# Designing a minibinder against a Brassica GH10 domain

A tyrosine sits near the end of one of the target's helices, offering a broad aromatic ring and a hydroxyl group to any approaching protein. Beside that helix runs a largely hydrophobic β-strand. Together they form the binding site considered here, on a GH10 domain-containing protein from Brassica. The binder is an 89-residue miniprotein.

Target sequence, possibly one domain of the full protein: MLGVNASSRFYNLAYKLDPDVTLFVNEYNTIENPGGVTATPVKEKMEEILAYQGNENIKGAIGAQGHFSPTQPNIAYMRSALDTLGSLGLPVWITELDMPKCPNQAKYMEEILREAYSHPAVEGIIIFAGPEVIGFGQADTRGQGLQQHGDRRCN

Starting binder: GIKYVMIIIILNKEKKYVRIIIIQEDEDGKIKVYDLIIPYDDDDDDDRDSDEIIDAVTKIVNLAINNEPLGEVTISGKDGTILAKLKVN

This is the structural model for those sequences.
Amino acid sequence: MLGVNASSRFYNLAYKLDPDVTLFVNEYNTIENPGGVTATPVKEKMEEILAYQGNENIKGAIGAQGHFSPTQPNIAYMRSALDTLGSLGLPVWITELDMPKCPNQAKYMEEILREAYSHPAVEGIIIFAGPEVIGFGQADTRGQGLQQHGDRRCN
Amino acid sequence: GIKYVMIIIILNKEKKYVRIIIIQEDEDGKIKVYDLIIPYDDDDDDDRDSDEIIDAVTKIVNLAINNEPLGEVTISGKDGTILAKLKVN
């Protein structure tokens, strides 16, 4: 079966090229809500990579992308998911933290940042914002702004 | 105004600091970089500066993603000690 150990072999090659670099498994929908890619499969993927012959000394880390919906974040789930990702004792980074523009965005970002900052496994947070997301350009406001097609109201 | 922002927050628990790197690109392609290091005193039973630091981090992030001026931000500990200043330019 071709590709069964493809990820492990790729990590082995990268390790041989530079054994001092930290190598990430980075995934989406791990900490945001239970309906997506959950934390356990990501943890198990890292375990499989590190168990492969020649990978025992890889400096591993886990990336959680952190693409949150513009709704009240589920902080209890986020904490539980981060506990799972951190259970290997490897660093966890939130690698692509974002949230679409919404009336409560600042409040929700505060809740997320506070949880990430305080979690013992989290060692870094990366946020990128461009013109179409928040504050740097025009956000899509059809759900918040007035759109007049007949008698329809947004929000 | 600002076209792109990247914020990198490094939580170095071993050396007890938070590092915040902010990279901004304006509409003319001009890039500004801010690099702020916030040392703190943190032990298991008394995280005296943690709330002040996360409040400041949150403020900086929310200003940046909402295209608001960062200005001068002073980060102070619970006793009023200045932990760090973010300088404009």

Every structure and outcome below is a computed prediction, and none has been measured.

The binder's first strand pairs with the target's, with backbone hydrogen bonds from binder V5, I7 and I9 to target A129, I127 and I125. The binder's helix lies against the target helix carrying E110, R114 and that tyrosine, Y117. In each trial, a script makes one or more swaps in the reference, the best design so far. Swaps are always in the binder, and residues numbered above 89 always belong to the target.

## Trial 1: N66P

N66, in the binder's helix, only grazes target Q105 and F136. Replacing it with proline is predicted to impair binding, so the swap is dropped.

P66 brushes K101, and the distant binder residue K13 loses its hydrogen bond to the P120 backbone. Proline lacks the amide hydrogen that a helix relies on, so it may disturb how the binder sits.

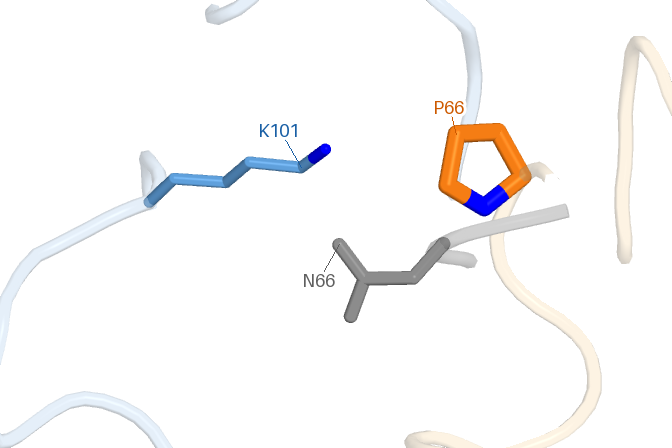
N66P near target K101, with the old binder laid onto the new pose; in close-ups, the old side chain is gray, the new one orange and target residues blue. The close-ups each come from a single predicted structure, whose polar contacts are dashed; only those that persist from model to model count as bonds in the text.

## Trial 2: I7W, I8W and S50W

Binder I7 bonds to the backbone of I127 and rests against its side chain, I8 contacts W93 and I126, and S50 just reaches Y117. With tryptophan at all three positions, the design ranks far lower and is discarded.

The prediction no longer places the binder with confidence. So much added bulk could keep the strands from pairing, though no single swap can be blamed.

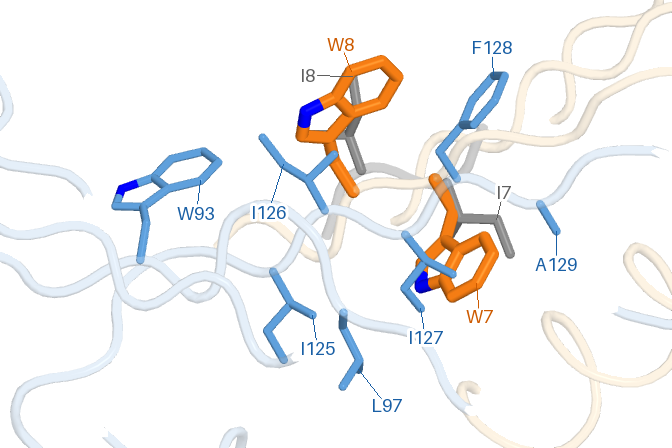
I8W and I7W near target W93, I126, I127 and F128, with the variant laid onto the earlier design's pose.

## Trial 3: M6E, I9P and I54L

Binder M6 lies against F128, I9 pairs with and packs against I125, and I54 contacts R114 and Y117. The combination is predicted to be severely damaging, and the reference stands.

Again, no reliable binding position emerges. I9P is the chemical suspect, since proline cannot donate a backbone hydrogen bond to a neighboring strand, but it is not tested alone.

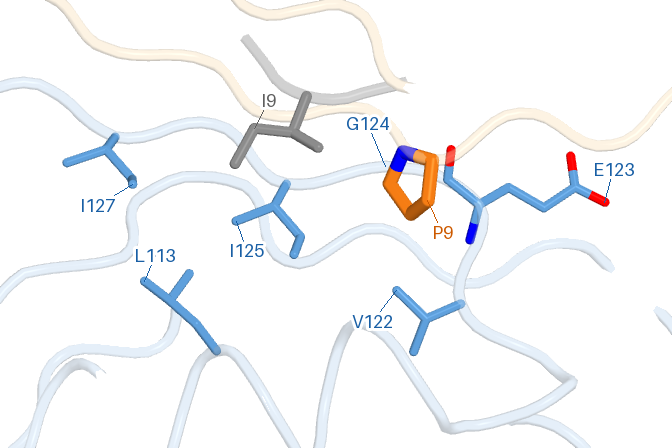
I9P near target G124, I125 and I127, with the variant laid onto the earlier design's pose.

## Trial 4: I10Y

Binder I10 makes only glancing contact with W93 and E123. Tyrosine here is predicted to be tolerated, with no real gain, and is not kept.

Y10 packs against both residues. There seems to be room for a ring, but more contact does not automatically make a better design.

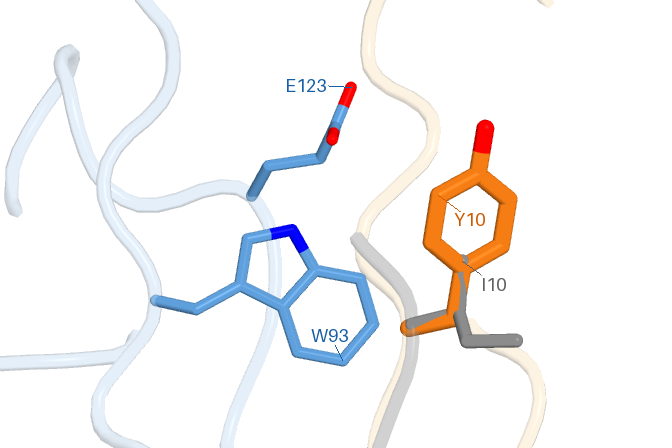
I10Y beside target W93 and E123.

## Trial 5: K15E, T58I and I65V

Binder K15 is a loop residue with no lasting target contact. In the helix, T58 touches E110, while I65 contacts M109, A129 and F136. Together the swaps are predicted to improve binding, and all three enter the reference.

I58 reaches E110, L113 and R114, V65 retains only F136, and E15 stays clear of the target. Binder V18 leaves Y117, and binder D55 no longer sits close to the like-charged E110. Broader hydrophobic packing at position 58 and reduced repulsion are plausible explanations, but the credit belongs to the group.

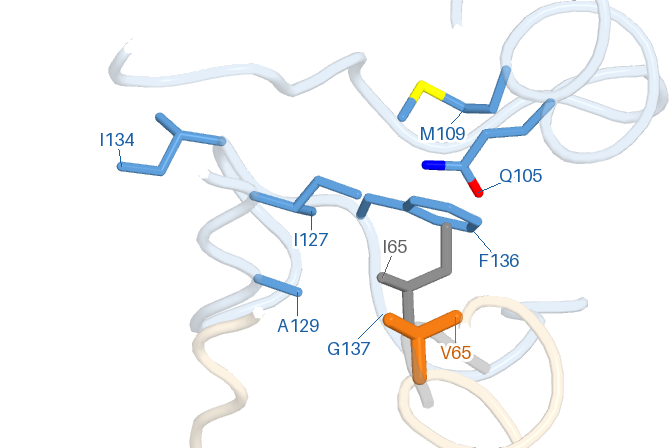
I65V among target M109, A129 and F136.

## Trial 6: M6E

Binder M6 rests on the ring of F128. With glutamate in its place, the design ranks about level with the reference, which is retained.

E6 only skims I126 and I127. The methionine's packing appears dispensable, which also makes M6E an unlikely sole cause of the outcome in trial 3.

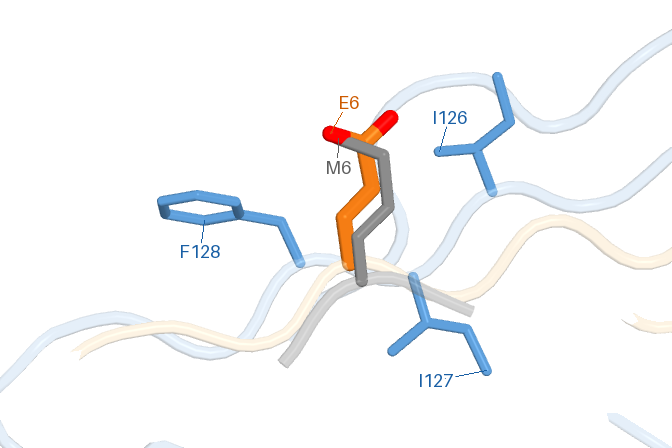
M6E near target I126, I127 and F128.

## Trial 7: L11K

Just past the first strand, binder L11 contacts Y117, V122 and E123, and shares a backbone hydrogen bond with E123. Lysine is predicted to leave binding essentially unchanged and is not adopted.

K11 keeps that bond, packs against Y117 and V122, and adds hydrogen bonds to the backbones of Y117, H119 and V122. Lysine suits such a spot, with a hydrocarbon stem for packing and an amine for carbonyl oxygens. However, binder K13 loses its bond to H119, perhaps offsetting the gain.

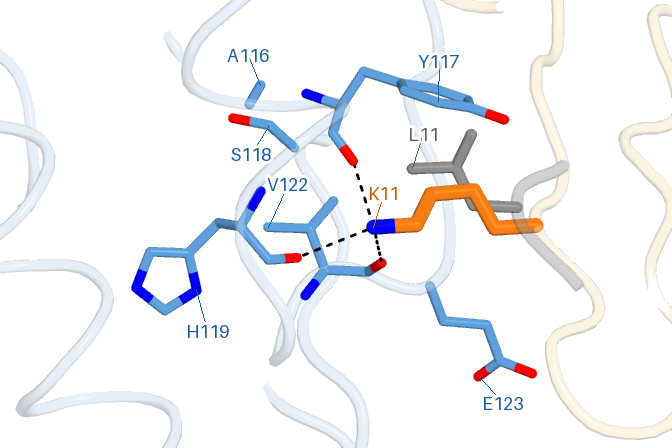
L11K beside target Y117, H119, V122 and E123.

## Trial 8: I10Y, L11K and D51E

Binder I10 grazes W93 and E123, L11 lies against Y117, V122 and E123, and D51 has no persistent partner on the target. The trio is predicted to be tolerated but no better, so nothing carries forward.

Y10 and K11 behave much as they do separately, K13 again lets go of H119, and E51 finds no steady contact. Combining these individually neutral swaps with D51E reveals no hidden benefit.

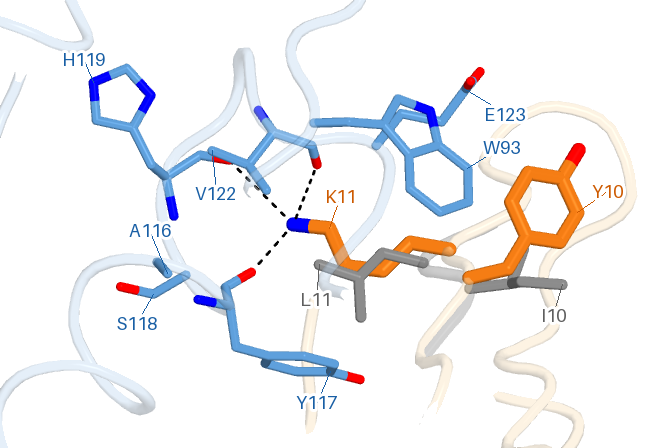
L11K and I10Y near target W93, Y117, H119 and E123.

## Trial 9: I7R, I10V and S50T

In the reference, binder I7 pairs with the I127 backbone, I10 lightly touches W93 and E123, and S50 rests against Y117. This variant ranks lower and is set aside.

The binder adopts a different pose, with R7 bonding to the backbone of A129 instead. V10 contacts W93 and I126, and T50 stays on Y117. A long, charged side chain may fit poorly by I127 and shift the strand pairing, although the other swaps could contribute.

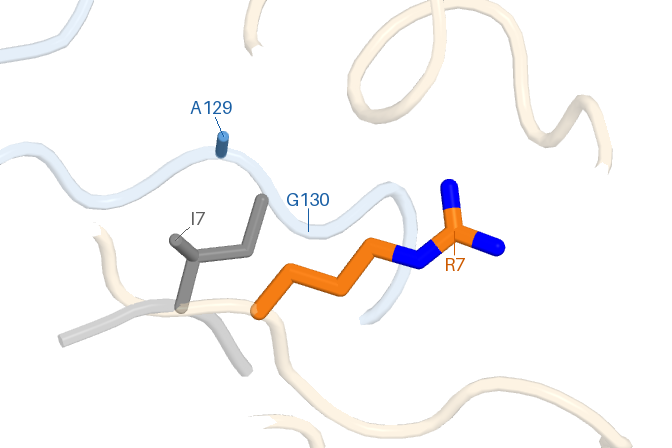
I7R near target A129 and G130, with the old binder laid onto the new pose.

## Trial 10: R48M

Binder R48, in a loop, forms a salt bridge with target E115 while lying near the like-charged target R79. Methionine is predicted to impair binding, and the arginine stays.

M48 makes no stable contact with the target. The salt bridge was probably worth more than the nearby repulsion cost.

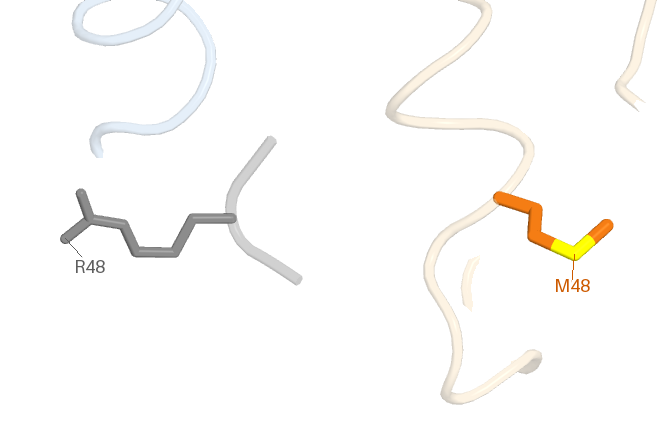
R48M, with the old binder laid onto the new pose and no target residue close enough to draw.

## Trial 11: K3L, M6E and L11K

Binder K3 brushes A129, G130 and P131, M6 sits on F128, and L11 contacts Y117, V122 and E123. This set is predicted to be advantageous, and the variant becomes the reference.

The pose shifts. L3 grazes G130 and P131, E6 packs against F128, and K11 again bonds to the backbones of Y117, H119 and V122. Binder I9 trades its packing on I125 for Y117, while I10 settles on W93 and N12 on E123. Since M6E and L11K are each neutral alone, the gain may come from K3L or from the swaps acting together.

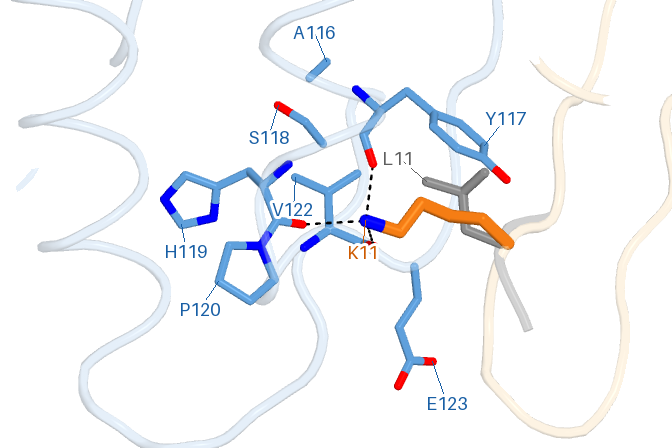
L11K near target Y117, H119, V122 and E123.

## Trial 12: I2N

Near the start of the binder's chain, I2 is in faint contact with P131. Asparagine is predicted to improve binding and is carried forward.

N2 packs against P131, while binder V5 loses its packing on A129. A small polar residue may suit this loop of the target better than isoleucine does, though the contacts explain little of the gain.

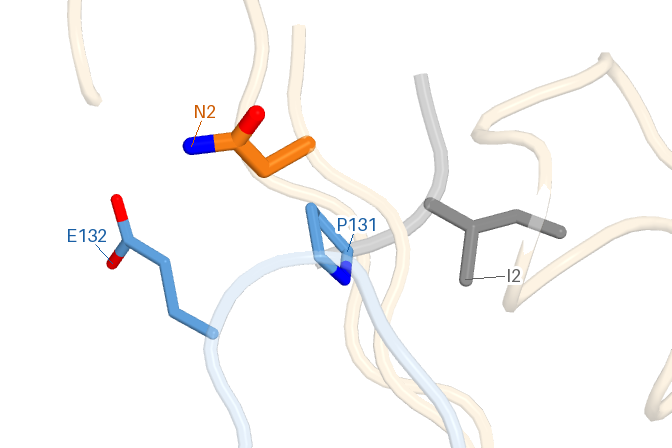
I2N near target P131 and E132, with the old binder laid onto the new pose.

## Trial 13: I10W

Binder I10 now rests against W93. The tryptophan variant ranks about the same, so the reference holds.

W10 also contacts W93, as does binder I8. This position apparently accepts a large ring without profiting from it.

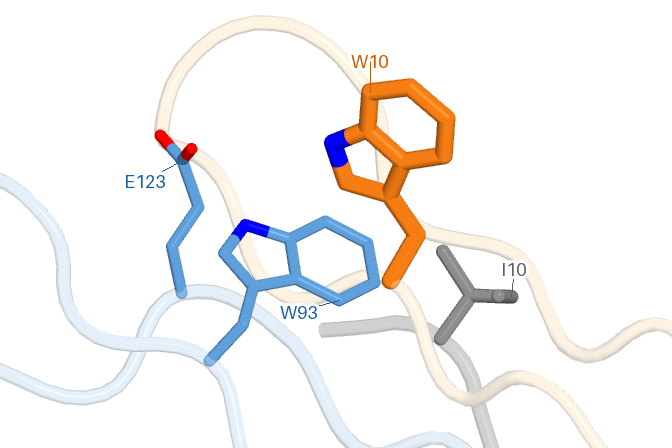
I10W beside target W93 and E123.

## Trial 14: N62Q, V65I and K85E

Binder N62 hydrogen-bonds to Q105 and touches A106, V65 contacts K101 and Q105, and K85 has no regular target contact. The swaps are predicted to be damaging as a group, and none is kept.

Q62 preserves the asparagine's contacts, but I65 loses Q105 and binder N66 loses K101. Larger side chains may crowd this part of the helix. That would fit trial 5, although neither trial isolates position 65.

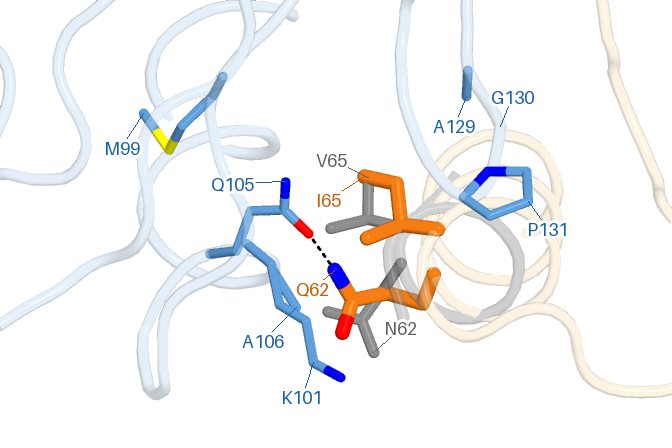
V65I and N62Q near target K101, Q105 and A106.

## Trial 15: I7N

Binder I7 meets I127 through both backbone and side chain. With asparagine here, the design ranks far lower, and the swap is rejected.

The binder takes a different pose, and N7 has no lasting target contact. Asparagine is polar and a poor strand former, so it probably undermines both packing and pairing. This single swap suggests that losing I7 also matters in trials 2 and 9.

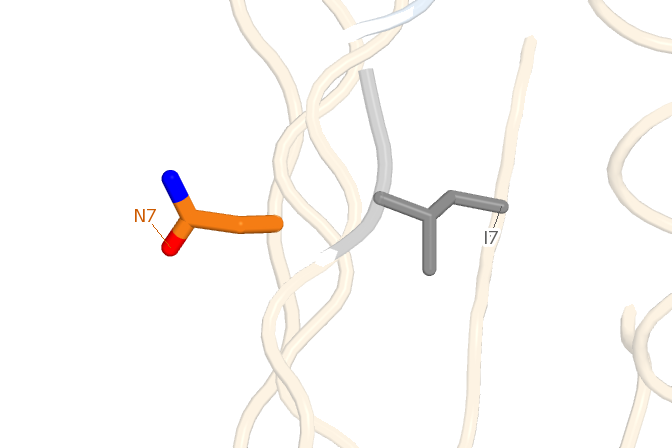
I7N, with the old binder laid onto the new pose and no target residue close enough to draw.

## Trial 16: I10Y

Binder I10 still lies against W93, now in a reference that has changed since trial 4. Tyrosine is predicted to be tolerated, without advantage, and is not adopted.

Y10 contacts W93 and E123. Binder V5 and I8 gain packing on A129 and W93, respectively, while N12 leaves E123. As before, extra contact at position 10 seems to count for little.

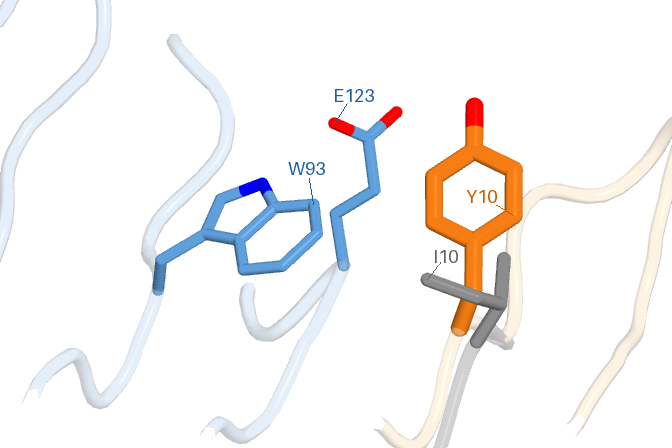
I10Y next to target W93 and E123.

## The best design

The best design is the one from trial 12, carrying I2N, K3L, M6E, L11K, K15E, T58I and I65V. It ranks far higher than the starting binder, and its interface is predicted with confidence.

Final binder: GNLYVEIIIIKNKEEKYVRIIIIQEDEDGKIKVYDLIIPYDDDDDDDRDSDEIIDAVIKIVNLAVNNEPLGEVTISGKDGTILAKLKVN

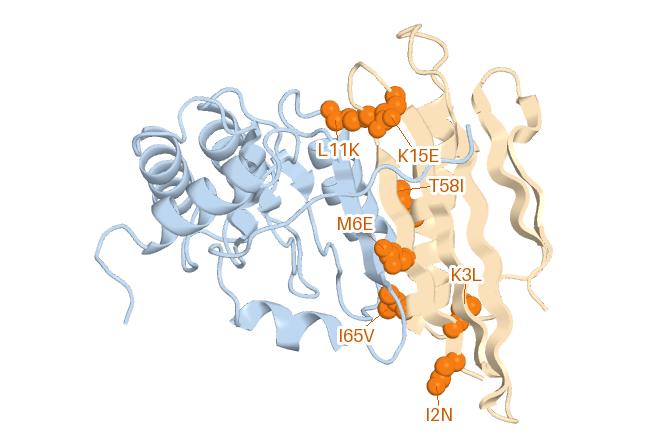
The final complex, with the target pale blue, the binder pale orange and side chains that differ from the start as orange spheres.

## What this target wants

Above all, the predictions favor an intact strand pairing, from binder positions 5, 7 and 9 to target A129, I127 and I125. The clearest side-chain preference is at position 7, where every variant lacking the hydrophobic, β-branched isoleucine ranks lower. Positions 6 and 10 are forgiving, accepting glutamate and aromatic rings, respectively. Asparagine is favored over isoleucine at position 2.

In the final model, target Y117 is a hub. Binder I9, S50 and I54 pack around it, Y40 and D42 hydrogen-bond to it, and K11 bonds to its backbone, though that lysine brings no gain alone. Along the binder's helix, acidic D51 and D55 pair with target R114, I58 covers A106 and E110, N62 bonds to Q105, and the compact V65 sits by K101. Arginine is preferred to methionine at position 48, although its salt bridge is not among the final model's contacts.

The predictions argue against a polar residue at position 7 and proline at position 66. With less certainty, because those swaps come in groups, they also disfavor proline or clustered tryptophans in the pairing strand, and added bulk at positions 62 and 65.